The target was the reverse transcriptase zinc-binding domain-containing protein from Oryza.

Target sequence: MPPSLLQRLPLPLWPPPAATAAPAASARCPFCSSDEDVEHLFLRYTGVATIWHAFGLDEQQIASLPQLEGVWDIPPPGQPATPRVWHTILLAVMWNIWKRRNNKVFNSVDDPASLVLQRCASDIDLCSHRCKNAESKQQLRNWASYLYVTIS

Starting minibinder sequence: PEWRADFAALDPSDYLLFRIAILIILNSDDDDDDDDDRKSVRELFIQAMKLALEPPTPENKEKYEKIVKEFKELYKEYFERDELFDDDE

Predicted complex (target, then binder):
Amino acid sequence: MPPSLLQRLPLPLWPPPAATAAPAASARCPFCSSDEDVEHLFLRYTGVATIWHAFGLDEQQIASLPQLEGVWDIPPPGQPATPRVWHTILLAVMWNIWKRRNNKVFNSVDDPASLVLQRCASDIDLCSHRCKNAESKQQLRNWASYLYVTIS
Amino acid sequence: PEWRADFAALDPSDYLLFRIAILIILNSDDDDDDDDDRKSVRELFIQAMKLALEPPTPENKEKYEKIVKEFKELYKEYFERDELFDDDE
């Protein structure tokens, strides 16, 4: 019997390199002079609005959320999506915003919005291959295709 | 340098958390409007992001490790319960 995936996984890495820094170190947004927290990073800084707008979400709607947790309650705009599909899309968006932030912080690279959106479309398309439900699979493909057209 | 190298590889543990969260959500039953596991996954993902931006204290490291452990337990429940998938592609 093969060992479970969990038995083969490497030990989790400690949080980002700042995890070894002094406990009082405050985070600053790598893109502006404001303090960085999850609401600023994912909802409010100017560069993120373009990302959400490509998914049909208005800047004011996103930026006005009092907490990041509210993102799960936003209904999918335009394209059909079941809750599982829509939450998968939201995870892909947040993950790629996080990768953009890390490229800036650790590699001094400014990923343009088009590249971030390309990664989102690619991740959503890959998710469709891991999805067994035929309706959800087609919805994910439709969203990825829509994004590829919008980026072009 | 060693901390940069770990993070530049997108930290396998952090990438794993994203992959686990997606797999659980995609393979959950949408008909159960209040699936505690789906809600837990979404909440744990945001908590992990919040911790990633907080000062790196031993307390915060312990909180992060608990989140990773909970993700791994949810992953085991979903994939060991439903026979391991080998049929994707």

All structures and changes in binding described here were computed, and none was measured.

The first step, D86E, left predicted affinity essentially unchanged from the starting design, which served as the baseline. In a loop near the binder's C-terminus, Asp86 had no consistent target contact, and the longer glutamate only grazed target Arg130. The edit was not kept.

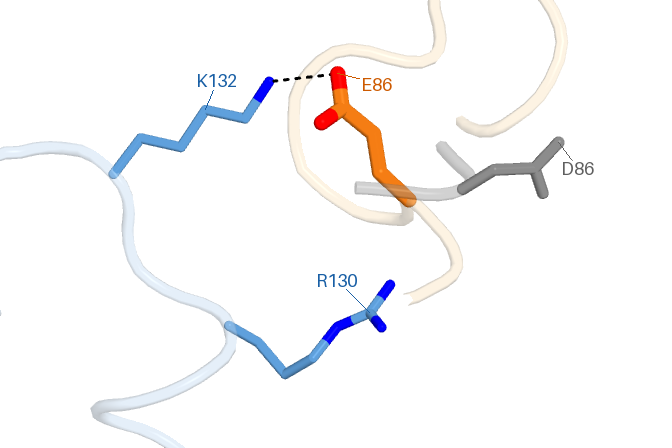
D86E with target Arg130 and Lys132, showing the old side chain in gray, the new one in orange and target residues in blue. Only one of the repeated predictions is pictured each time, with dashes for its possible hydrogen bonds; the description keeps to bonds found in a majority of the models.

D88N made no appreciable difference to predicted affinity and was dropped. It removed a negative charge from the same binder loop, but neither aspartate nor asparagine engaged the target consistently.

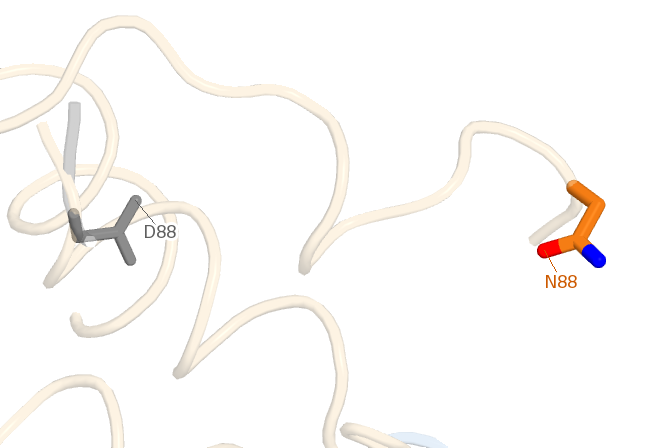
D88N, with the old binder overlaid on the new pose and no target residue near enough to draw.

With R4L, in binder helix 1, predicted affinity held level and the baseline stood. Arg4 had hydrogen-bonded to the backbone of target Phe106, which a leucine side chain cannot do. In the shifted pose, Leu4 brushed target Arg130 and binder Trp3 settled against it, so the bond may have been dispensable or its loss offset.

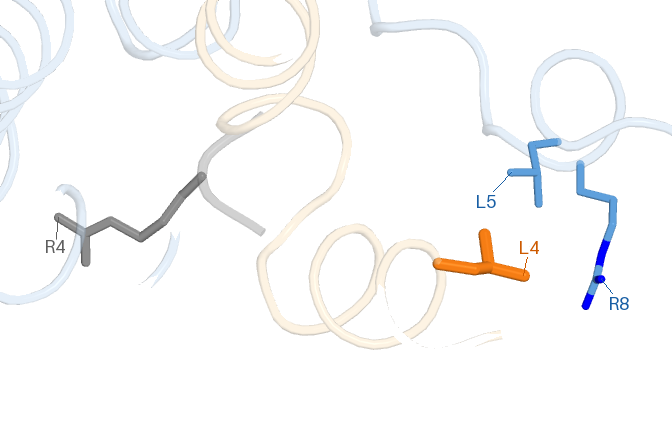
R4L with target Leu5 and Arg8, the old binder overlaid on the new pose.

The helix 3 edit R42K was neutral for predicted affinity and was not adopted. Like arginine, lysine lay against target Trp72 and His87 and hydrogen-bonded to the latter. Either long, positively charged side chain appeared able to fill this role.

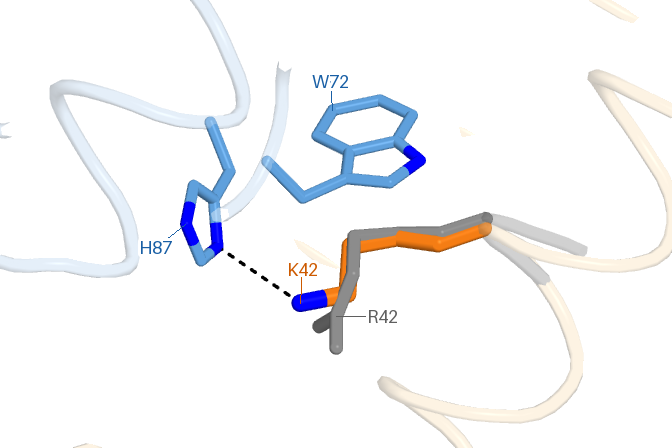
R42K with target Trp72 and His87.

After K72W, in helix 4, predicted affinity was about the same, and lysine was retained. Binder Lys72 had rested on target Leu6, whereas tryptophan rested on target Leu5. The large ring thus exchanged one nonpolar partner for another.

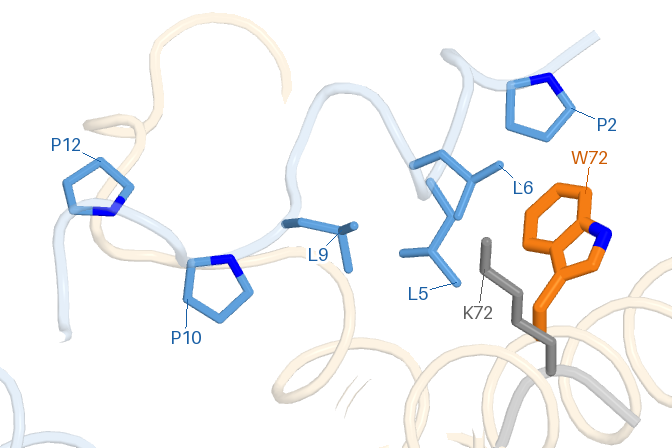
K72W with target Pro2, Leu5, Leu6, Leu9, Pro10 and Pro12.

L53I had little effect on predicted affinity and was set aside. From helix 3, both isomers contacted target Glu36, Asp37, Val38 and Trp98, suggesting that this patch accepted either branching pattern.

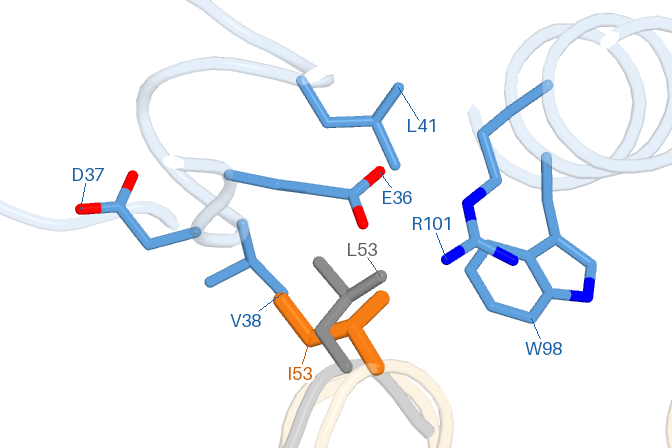
L53I with target Glu36, Asp37, Val38, Leu41, Trp98 and Arg101.

F7Q increased predicted affinity and became the new baseline. In helix 1, Phe7 had packed against target Pro16 and Phe106, while the polar glutamine found no regular partner. As the pose shifted, binder Asn27 gained a hydrogen bond to the backbone of target Lys132 and binder Arg38 met target Arg84, although binder Arg42 lost its hydrogen bond to target His87. The benefit may have come from this repositioning, since the contacts at position 7 did not explain it.

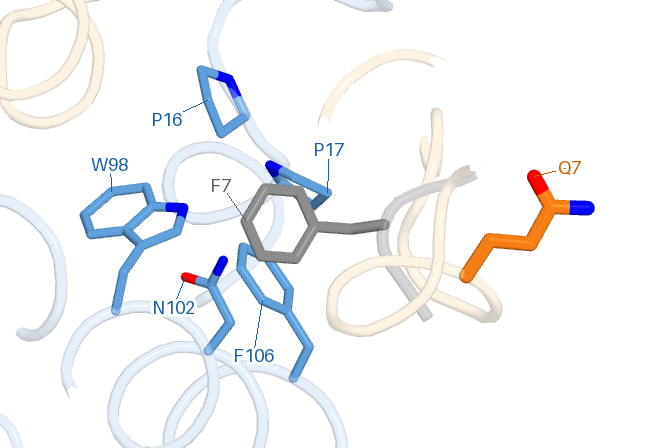
F7Q with target Pro16, Pro17, Trp98, Asn102 and Phe106.

Repeated on the F7Q baseline, L53I again left predicted affinity level and was not kept. Isoleucine preserved leucine's contacts with target Glu36, Asp37, Val38 and Trp98. Elsewhere, binder Ile25 formed a backbone hydrogen bond to target Arg84 and binder Tyr64 reached target Leu13, without evident benefit.

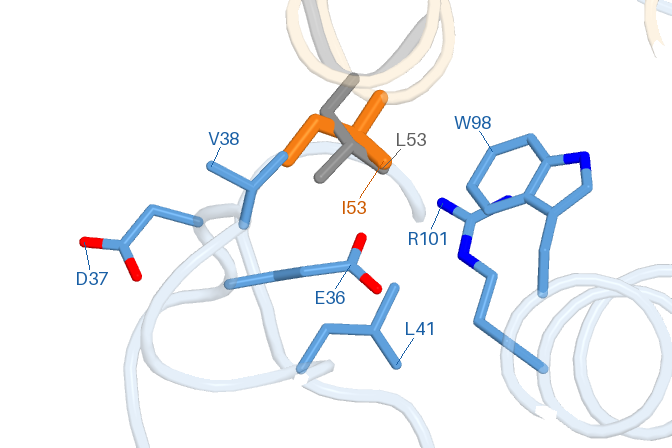
L53I on the F7Q baseline, with target Glu36, Asp37, Val38, Leu41, Trp98 and Arg101.

With D14G, predicted affinity increased, and F7Q+D14G was carried forward as the baseline. Asp14, early in helix 2, had lain against target Trp95, which glycine scarcely touched. Removing a carboxylate from beside the aromatic ring may have avoided the cost of shielding a charge from water. Binder Ile25 also gained the backbone hydrogen bond to target Arg84, but that bond had appeared without benefit in the preceding step and was probably not the whole explanation.

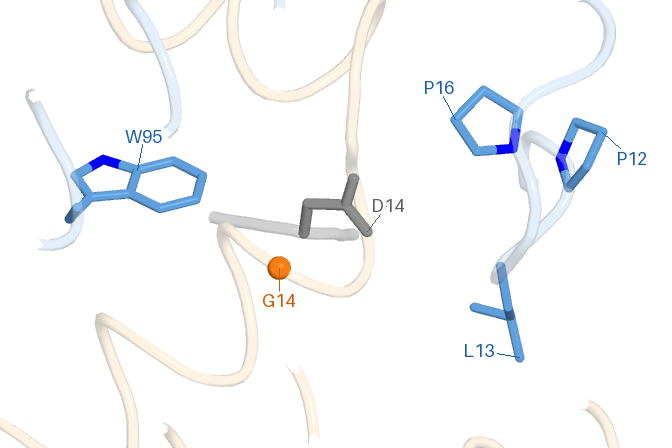
D14G with target Pro12, Leu13, Pro16 and Trp95.

At the neighboring position, Y15L produced no clear change in predicted affinity, so tyrosine stayed. Both side chains leaned on target Trp95, implying that this contact needed neither tyrosine's ring nor its hydroxyl.

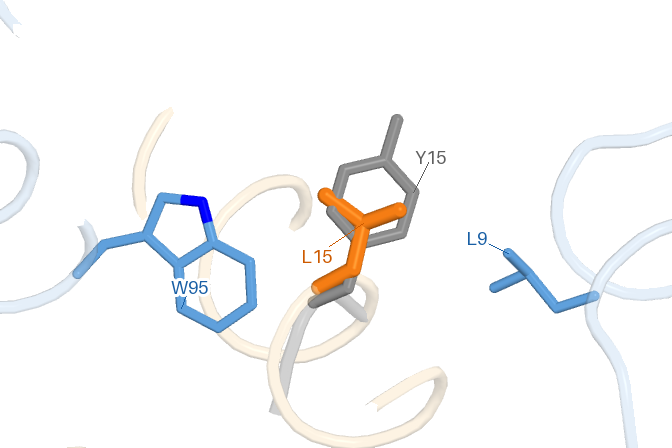
Y15L with target Leu9 and Trp95.

L26A decreased predicted affinity and was rejected. Late in helix 2, Leu26 had nestled among target Thr88, Cys127, Cys131 and Leu140, whereas alanine made only a backbone hydrogen bond to Thr88. Its methyl group probably left this largely nonpolar pocket underfilled. Binder Ile25 and Asp29 also lost their backbone hydrogen bonds to target Arg84, which may have added to the cost.

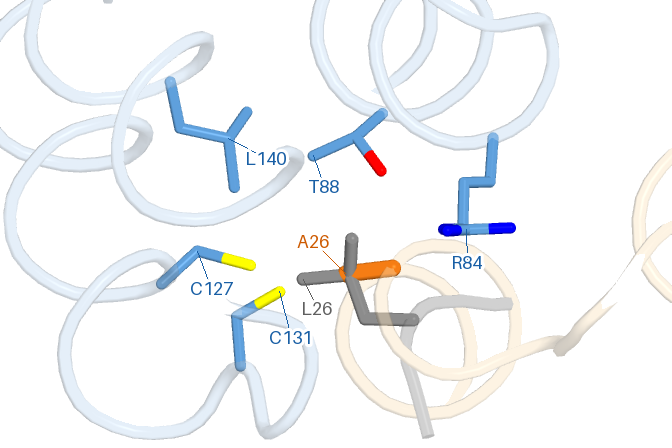
L26A with target Arg84, Thr88, Cys127, Cys131 and Leu140.

For K50R, in helix 3, predicted affinity roughly matched that of the baseline, which was retained. Arginine kept lysine's contact with target Val38 and its salt bridge to target Glu69, and added a bridge to target Glu39. The extra pairing may have contributed little because water competes for charged groups at a protein surface.

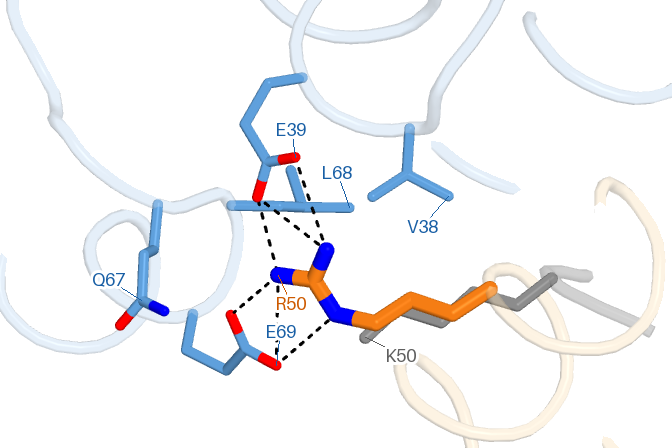
K50R with target Val38, Glu39, Gln67, Leu68 and Glu69.

I22S, in helix 2, left predicted affinity about where it was and was not adopted. Ile22 had fitted against target Thr88, Leu91 and Cys127, all of which the small, polar serine only skimmed. New contacts in the shifted pose may have compensated: binder Phe18 met target Cys127, binder Arg19 met target Leu126, and binder Ser28 gained a hydrogen bond to target Arg84.

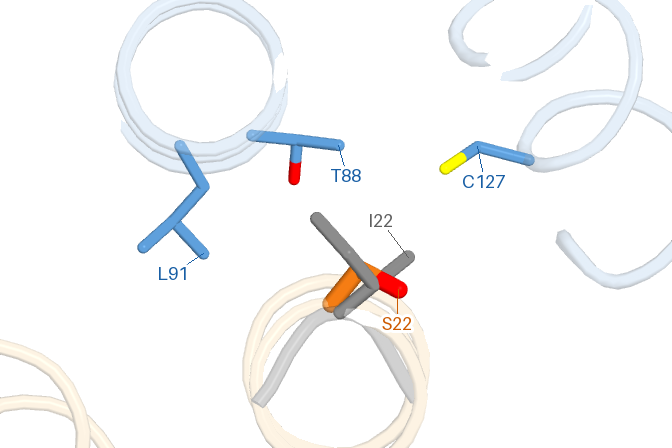
I22S with target Thr88, Leu91 and Cys127.

Following A52V, predicted affinity remained steady, and the edit was discarded. Valine maintained alanine's contact from helix 3 to target Trp98 and also reached target Pro16 and Ala18. There seemed to be room for a slightly larger side chain, but no reward for it.

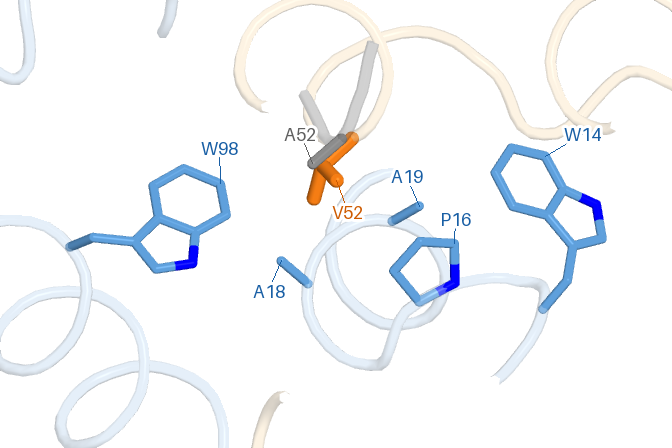
A52V with target Trp14, Pro16, Ala18, Ala19 and Trp98.

K61H did not appreciably alter predicted affinity, and the baseline stood. In helix 4, Lys61 had lain along target Trp14, while the shorter histidine made only glancing contact. That packing therefore appeared to contribute little.

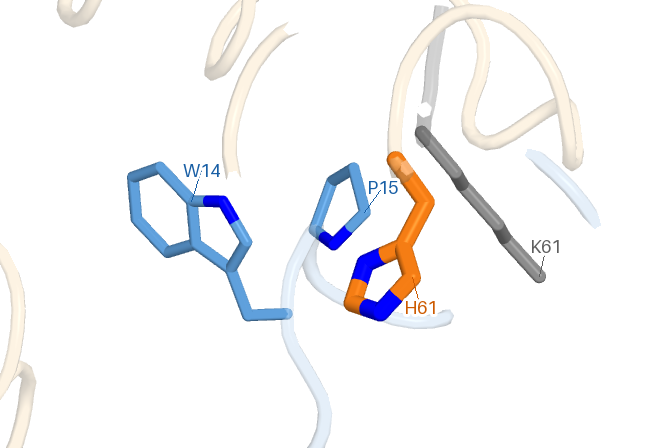
K61H with target Trp14 and Pro15.

The helix 3 edit F45W gave much the same predicted affinity and was not retained. In the baseline, Phe45 contacted target Leu91, and the larger indole extended this to target Met94 and Trp95. Binder Phe18 meanwhile lost contact with target Asp123, so gains and losses may have balanced.

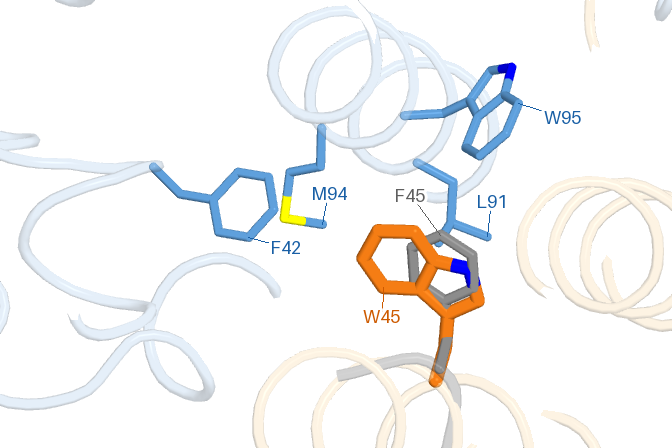
F45W with target Phe42, Leu91, Met94 and Trp95.

With I22H, predicted affinity decreased sharply, and the edit was rejected. Of isoleucine's target partners, Thr88, Leu91 and Cys127, histidine kept only Cys127. Binder Ile25 lost its backbone hydrogen bond to target Arg84, and binder Asn27 lost its bonds to the backbone of target Arg130 and Lys132. Because serine had been tolerated here, polarity or lost packing alone was an unlikely cause. More plausibly, the bulky polar ring fitted poorly and displaced the end of helix 2.

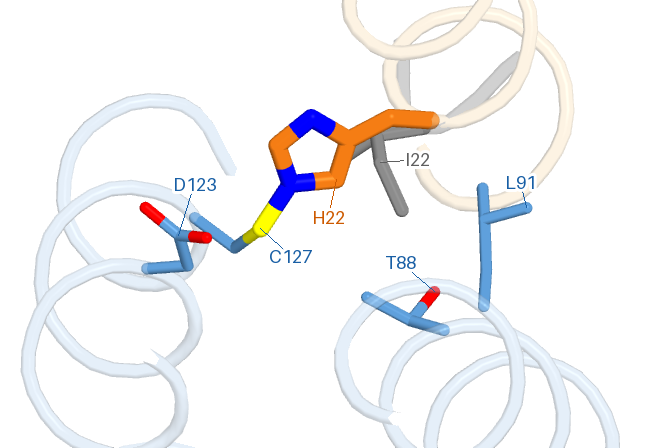
I22H with target Thr88, Leu91, Asp123 and Cys127.

The best design was F7Q+D14G, with a confidently modelled interface and a large increase in predicted affinity over the start.

Final sequence: PEWRADQAALDPSGYLLFRIAILIILNSDDDDDDDDDRKSVRELFIQAMKLALEPPTPENKEKYEKIVKEFKELYKEYFERDELFDDDE

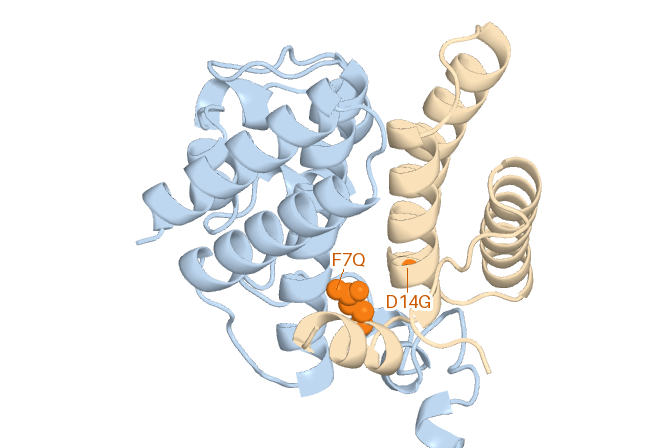
The whole final complex, with the target in pale blue, the binder in pale orange and the F7Q+D14G positions as orange spheres.

Overall, the predictions favored a binder that presented nonpolar side chains from helices 2 and 3. On helix 2, Leu26 filled the pocket around target Thr88, Cys127, Cys131 and Leu140, and position 22 accepted isoleucine or the small serine. Binder Phe18, never edited, covered target Leu91, Ala92 and Trp95. On helix 3, the tolerated pairs suggested an aromatic residue at 45 against target Leu91, a branched aliphatic one at 53 against target Val38 and Trp98, and long basic ones at 42 and 50, facing target His87 and Glu69 respectively. Binder residues 25 and 27 to 30 added polar links to target Arg84 and the backbone of target Arg130 and Lys132, though these positions were not tested directly.

The predictions also favored glutamine over phenylalanine at binder position 7, and glycine over aspartate at position 14, beside target Trp95. They disfavored shrinking binder Leu26 to alanine and, most strongly, placing histidine at position 22. Added bulk at binder positions 45, 52 or 72, or another salt bridge from position 50, brought no predicted gain in affinity.